The target was a GDSL-type esterase/lipase family protein from Akkermansia muciniphila.

Target sequence: MAHGRYGTGSQDFSALLHLLAGTNNIGLWKGRQPAEQTVKGIREIAVRLLKRFPETRLILMEVTPYGPDPDSPLRRRQEEINRLLRRLELPRTTILSINGSLLKPDGTFREGMFKDHVHLTEKGYQAWADALLPLLNGEG

Starting minibinder: MSKIRKLVIFMNDGKLLILDEKSKDFKKKLKKVIKNSKFAKDILELFKENGFSDVAGVSYSDFKAIIVVE

Co-folded model of the target and the binder:
């Protein structure tokens, strides 16, 4: 029995990795970078990490909302990226969105979640932590 | 610009510790997270290689953190 030696290395969610990438690419390119190119980069990062860390599980976060206007080109690009992310087929990977906690049903920002056009408040980060905590504490 | 500006640590009870560049312990805690995380160095390198400067999160057994890169 590997009691004491066994307990922490092979089965705990300490080997769980979560990534959010792509937000800055939306702003840098003012929405002009094709969503396919952004997702290709995210996929490359994910594939490389999954290969390098073969026992790691990946939570790939959908890009959080960019801009308060749900009808803007920036929001359309952010949503297009997320549509493509949800179609990725990667080993040991879960696609996770917190955007329902950040947006009202009409697509505008929920009060208190954003401190500007893209950056989360403490309350917004709490929504992220709340979504991850069950996954880190042994859901699986 | 791949400068780390924020570190968000969430505790097992769900509480947050948020540090930014102005926080007294920021550099010390950031160095500890990067040094102790098996993922952080590879994530930062891969983000740079692929032109991303976005938030990356890391988790490991003793320490749960969100590293904000901008």
């Amino acid at each position: 029995m590997a009691h004491g030696r066994y307990g922490t290395g092979s089965q705990d969610f300490s080997a769980l990795l979560h990534l959010l990438a792509g937000t800055n690419n939306i702003g840098l390119w003012k929405g002009r970078q094709p969503a396919e190119q952004t997702v290709k980069g995210i996929r490359e990062i994910a594939v490389r990490l999954l290969k390098r860390f073969p026992e790691t599980r990946l939570i790939l976060m959908e890009v959080t909302p960019y801009g308060p206007d749900p009808d803007s080109p920036l929001r359309r690009r952010q949503e297009e990226i997320n549509r493509l992310l949800r179609r990725l087929e990667l080993p040991r990977t879960t696609i996770l969105s917190i955007n329902g906690s950040l947006l009202k049903p009409d697509g505008t920002f929920r009060e208190g979640m954003f401190k500007d056009h893209v950056h989360l408040t403490e309350k917004g980060y709490q929504a992220w932590a709340d979504a991850l905590l069950p996954l880190l504490n042994g859901e699986g | 610009m791949s400068k780390i500006r924020k570190l968000v640590i969430f505790m097992n009870d769900g509480k947050l510790l948020i540090l930014d560049e102005k926080s007294k312990d920021f550099k010390k805690k950031l160095k500890k997270v990067i040094k102790n995380s098996k993922f952080a160095k590879d994530i930062l390198e891969l983000f740079k290689e692929n032109g991303f400067s976005d938030v990356a999160g890391v988790s490991y057994s003793d320490f749960k953190a969100i590293i904000v890169v901008e």

Every structure and binding effect described here was computed, not measured.

## Step 1

V8S+L46H+F47N ranked far lower than the starting design. Binder Val8 had rested against target Tyr125, while binder Leu46 and Phe47 had covered a greasy patch around target Ile45. The variant could not be placed reliably, plausibly because polar side chains suit those surfaces poorly.

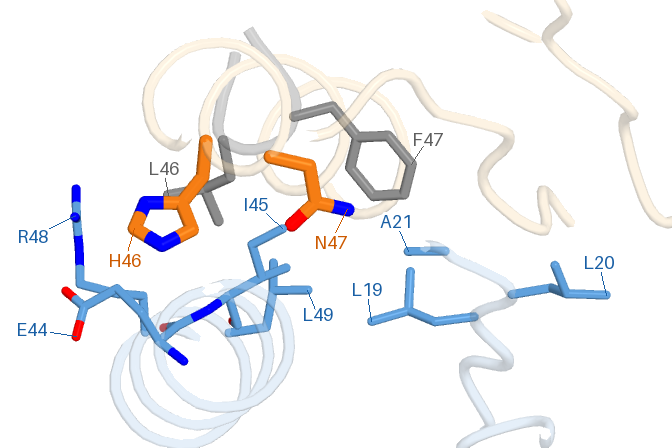
L46H and F47N, overlaid on the earlier pose near target Leu19, Ile45 and Leu49, with old side chains gray, new ones orange and target residues blue. Dashes in these pictures mark polar contacts in a single prediction; the discussion ignores those that don't recur across predictions.

## Step 2

F52M+D54A+S61E was predicted to bind worse than the start, and its pose was uncertain. Binder Phe52 had lain between target Ala21 and Ile45, and binder Asp54 had hydrogen-bonded to the target backbone from Gly22 to Asn24. Losing either could have mattered; binder Ser61 had no regular partner.

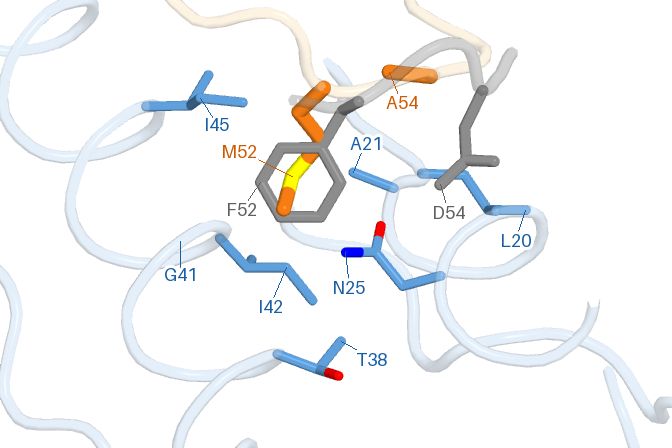
F52M and D54A near target Ala21, Asn25 and Ile45.

## Step 3

F10V+E49R+K64R was expected to hurt, and gave no dependable pose. Valine offered less bulk where binder Phe10 had met target Ala129 and Leu132. E49R put a like charge where a salt bridge to target Arg48 had been. Both were plausible costs, inseparable from changing binder Lys64 beside target Leu136.

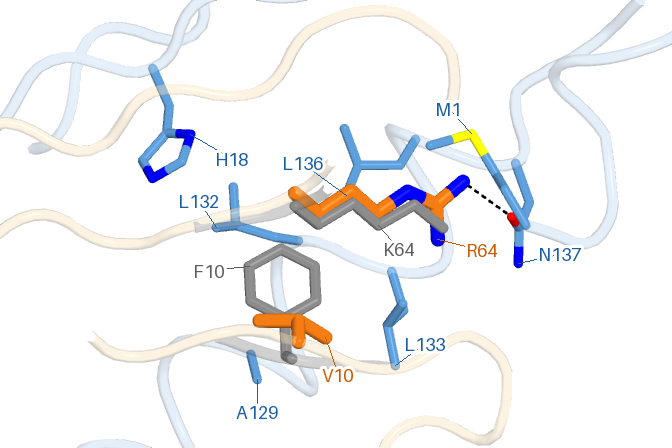
F10V and K64R near target Ala129, Leu132 and Leu136.

## Step 4

V55Q+S59P ranked far below the start. In the binder's third strand, Val55 had leaned on target Trp128 and Ser59 had grazed target Leu16. Without a trustworthy pose for the variant, the contacts could not explain the drop.

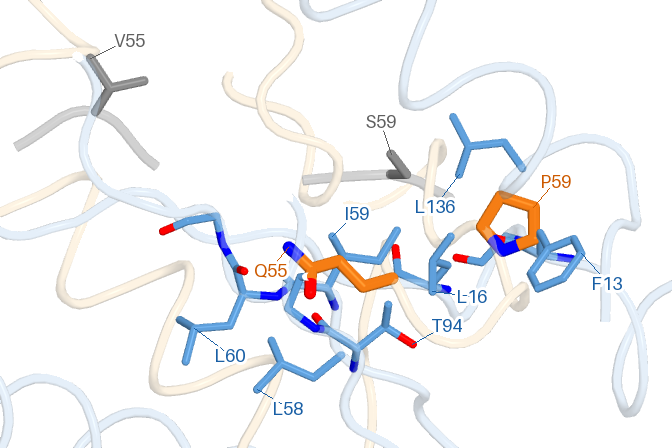
V55Q and S59P, overlaid on the earlier pose near target Phe13, Leu16 and Leu136.

## Step 5

F39L+F47I was predicted to impair binding. Binder Phe39 had spanned target Ala15, Leu17, Phe53 and Thr56, but leucine reached only Phe53. Binder Ile47 lost the phenylalanine's hold on target Leu19, Ala21 and Ile45. Being hydrophobic was apparently insufficient without the reach of the rings.

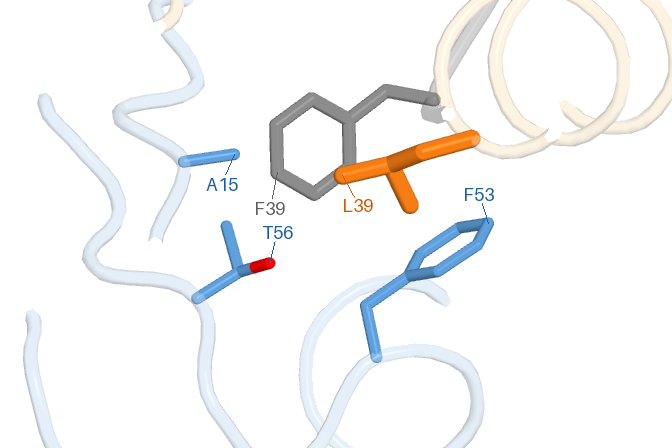
F39L near target Ala15, Phe53 and Thr56, with the old binder overlaid on the new pose.

## Step 6

F10I+L16V+I18L ranked higher than the start and became the running best. In the binder's second strand, Val16 and Leu18 both touched target Glu122 and Tyr125, and gained backbone hydrogen bonds to target Gln126 and Glu122, respectively. Binder Ile10 kept target Ala129 and traded Leu132 for Leu133. The strand probably sat more snugly against this helix.

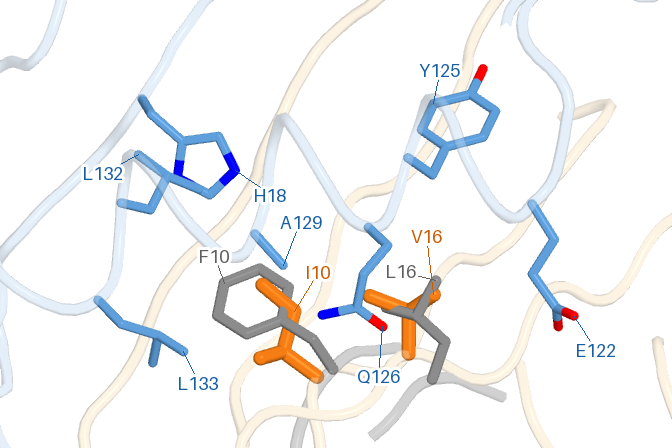
L16V and F10I near target Glu122, Tyr125, Gln126 and Ala129.

## Step 7

L46I+V55Q+A56I was predicted to improve binding and was carried forward. Binder Gln55 retained valine's contact with target Trp128, hydrogen-bonded to target Tyr125, and paired backbone to backbone with target Leu20. Binder Ile46 added target Ile45, while binder Ile56 only brushed target His18. Glutamine's mix of packing and hydrogen bonding looked useful, though it had also been in the losing step 4 pair.

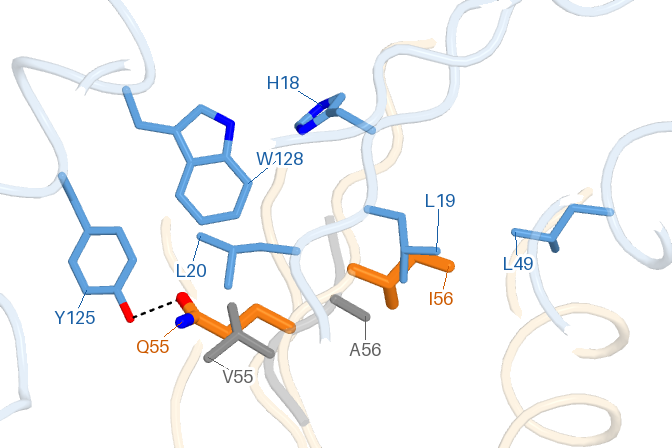
V55Q and A56I near target His18, Leu20, Tyr125 and Trp128.

## Step 8

L18I+D42E+S59P was predicted to bind far worse than the running best. Binder Ile18 lost the backbone hydrogen bond to target Glu122. Binder Pro59 gave up serine's bonds to target His18 and the target Leu16 backbone; proline has no amide hydrogen to donate. Binder Glu42 preserved the salt bridge to target Arg52, making the other mutations likelier suspects.

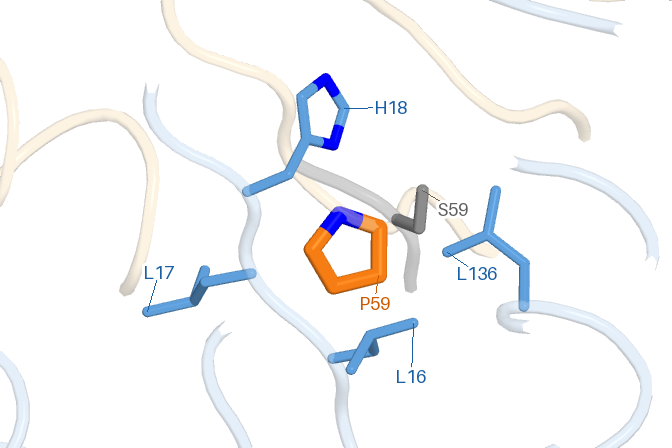
S59P near target Leu16, His18 and Leu136.

## Step 9

V16L+I46Y+F52I ranked far lower, and the pose shifted. Binder Leu16 and Leu18 lost their backbone bonds to target Gln126 and Glu122. Binder Tyr46 traded target Ile45 for Arg52, binder Ile52 kept only target Ile45, and the salt bridge to target Arg48 vanished. The altered shapes may have unseated the binder.

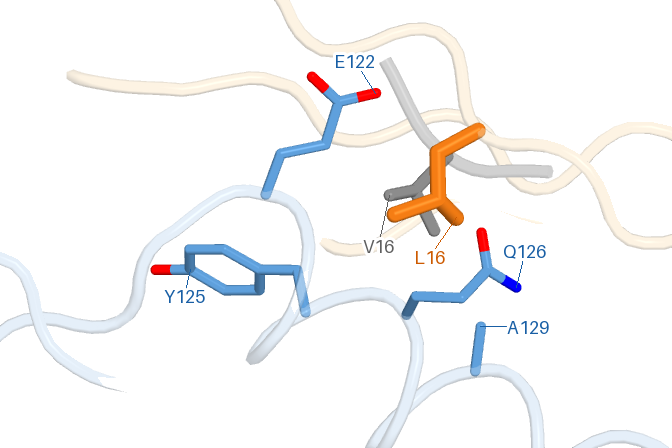
V16L near target Glu122, Tyr125 and Gln126.

## Step 10

K6L+L18F+F39Y was expected to hurt binding. There were gains: binder Leu6 met target Tyr125 and removed a like charge near target Lys115, and binder Tyr39 hydrogen-bonded to target Glu55. However, binder Phe18 lacked leucine's backbone bond to target Glu122, and binder Val16 left Tyr125, which may have outweighed them.

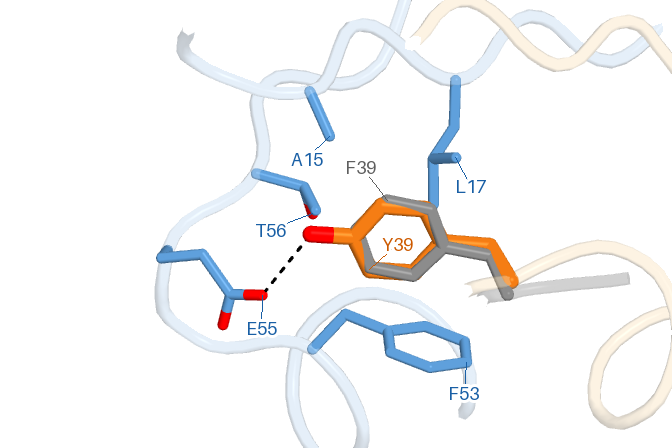
F39Y near target Leu17, Phe53 and Glu55.

## Step 11

I56K+V58H+Y60R ranked far below the running best, with no reliable placement. Binder Val58 had rested on target Leu17, and binder Ile56 had skimmed target His18. Polar and positive side chains along this strand probably suited the target's leucine-rich strand badly.

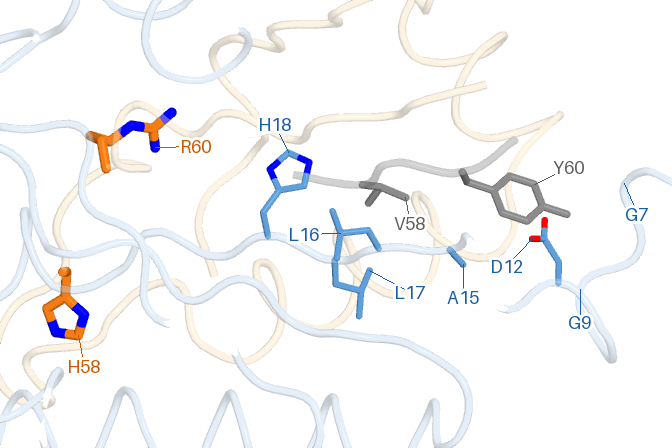
Y60R and V58H, overlaid on the earlier pose near target Leu16, Leu17 and His18.

## Step 12

K38E+I46V+E49D was predicted to weaken binding. Binder Asp49 kept the salt bridge to target Arg48, and binder position 38 had no steady partner either way. The clearest loss was at binder Val46, apparently too short to reach target Ile45 and Leu49.

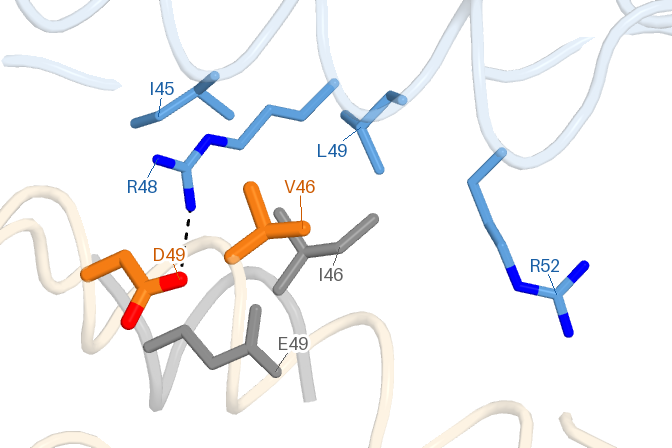
I46V and E49D near target Ile45, Arg48 and Leu49.

## Step 13

D54L+S59I ranked about level with the running best and was not kept. Binder Leu54 lost aspartate's hydrogen bonds to the backbone of target Gly22 and Thr23. Binder Ile59 stayed paired with target Leu16, lost the hydrogen bond to His18, and nestled against His18 and Leu132. Either those bonds mattered little or new packing compensated.

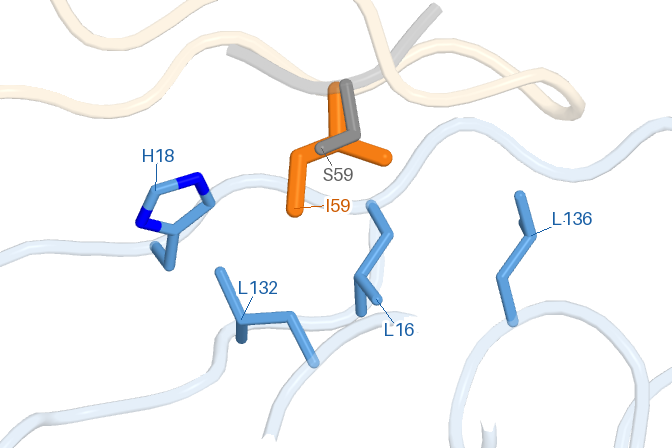
S59I near target Leu16, His18 and Leu132.

## Step 14

D54A+S59P+S61E was predicted to bind better and became the running best. Binder Ala54 kept only target Ala21, binder Pro59 exchanged serine's hydrogen bonds for contact with target Phe13 and Ser14, and binder Glu61 found no lasting partner. These contacts did not explain the gain. Each mutation had appeared in a losing combination, so context evidently mattered.

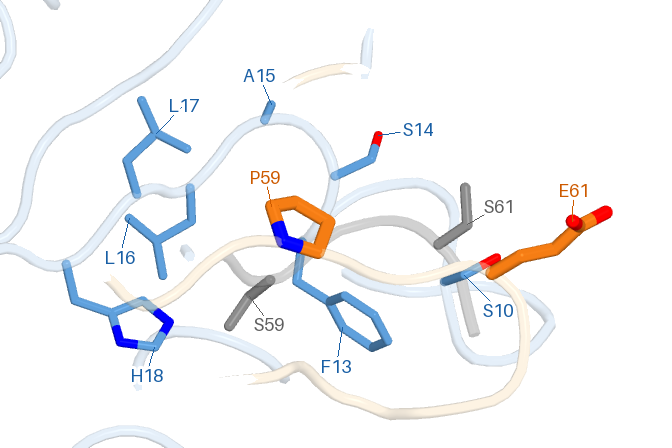
S59P and S61E near target Phe13, Ser14 and Leu16.

## Step 15

N12D+G14A+L18F was predicted to impair binding severely. Binder Asp12 reached target Arg5, and binder Ala14 added target Leu133 while staying bonded to Gln126. But binder Phe18 again lacked the backbone bond to target Glu122, and binder Val16 lost both target Tyr125 and its bond to Gln126. Added bulk may have pried the strand from the helix.

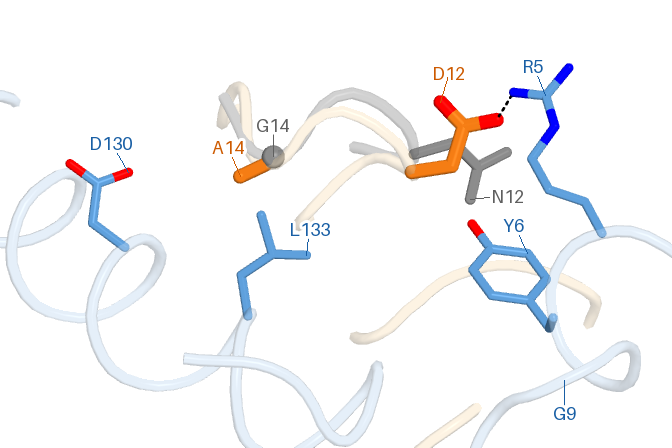
G14A and N12D near target Arg5, Tyr6 and Leu133.

## Step 16

L17E+K64D ranked higher and was adopted as the running best. Binder Lys64 had made only glancing contacts, whereas Asp64 formed a salt bridge with target Arg5 and a hydrogen bond to target His18. Binder position 17 remained at the fringe of target Glu122. The new charge pairing was the likelier contributor, though it was not tested alone.

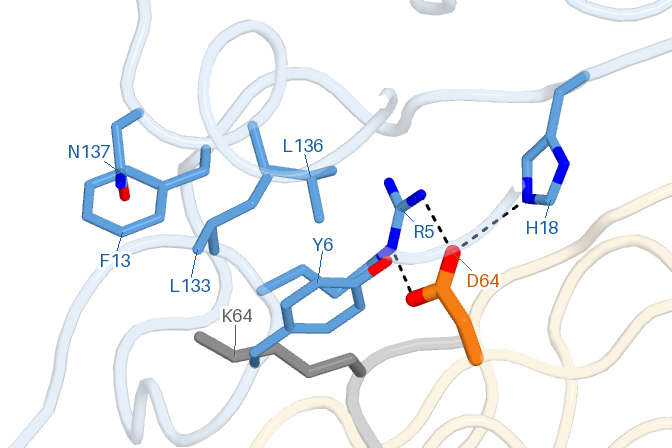
K64D near target Arg5, His18 and Leu136.

## Step 17

K29T+F39N was expected to hurt. Binder position 29 stayed clear of the target, while binder Asn39 kept target Leu17 and Phe53 but lost Ala15 and Thr56. As with leucine in step 5, a smaller side chain seemed unable to fill this pocket.

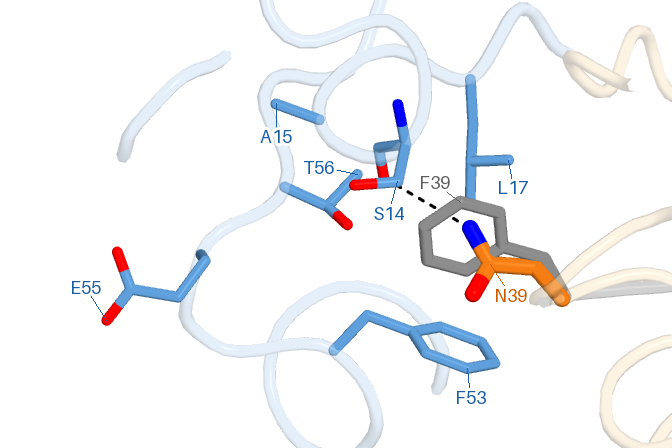
F39N near target Ala15, Leu17, Phe53 and Thr56.

## Step 18

S2L+N36L+S37N ranked below the running best. None of these binder positions consistently touched the target, before or after. Elsewhere, binder Ile10 lost target Tyr6 and binder Phe52 lost target Glu44 and Arg48, suggesting an indirect effect with no clear cause.

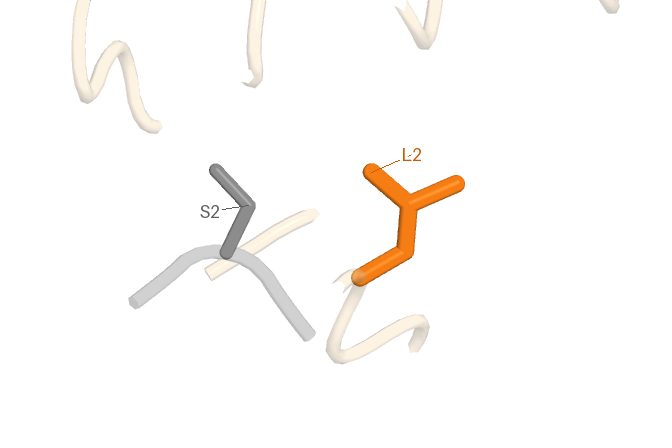
S2L, with the old binder overlaid on the new pose and no target residue near enough to draw.

## The resulting design

The step 16 design was the overall best, ranking far higher than the start with a confidently predicted interface. It carried F10I+L16V+L17E+I18L+L46I+D54A+V55Q+A56I+S59P+S61E+K64D.

Final sequence: MSKIRKLVIIMNDGKVELLDEKSKDFKKKLKKVIKNSKFAKDILEIFKENGFSAQIGVPYEDFDAIIVVE

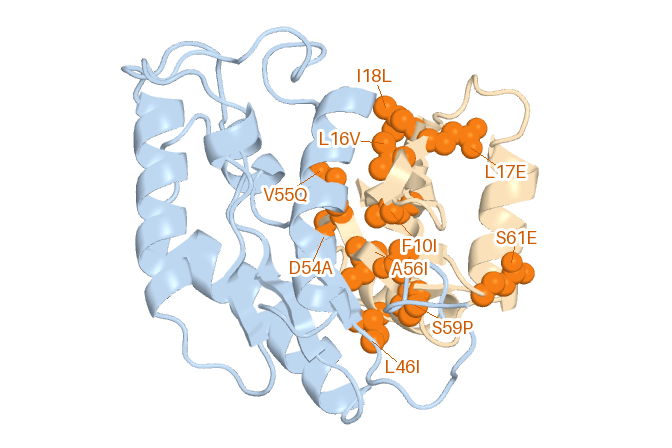
The final complex, with the target pale blue, the binder pale orange and side chains changed from the start as orange spheres.

Because mutations came in groups, preferences at single positions remained inferences. Against the target helix bearing Glu122, Tyr125 and Gln126, the predictions favored compact hydrophobic binder residues: Val8, Ile10, Val16 and Leu18, with backbone hydrogen bonds from Gly14, Val16 and Leu18. Every later replacement of Leu18 lost its bond and ranked lower.

Around target Leu17, Ile45, Leu49 and Phe53, they favored a hydrophobic face, with binder phenylalanines at 39, 47 and 52 and isoleucines at 43 and 46. Along the target strand from His18 to Leu20, they favored backbone pairing through binder Gln55 and Gly57, nonpolar side chains at 56 and 58, and glutamine's reach to target Tyr125 and Trp128. Acidic binder residues at 42 and 64 complemented target Arg52 and Arg5, while binder positions 54 and 59 depended on context.

The predictions argued against shrinking the rings at binder positions 39, 47 and 52, crowding its second strand, or putting polar and positive groups over the target's hydrophobic patches.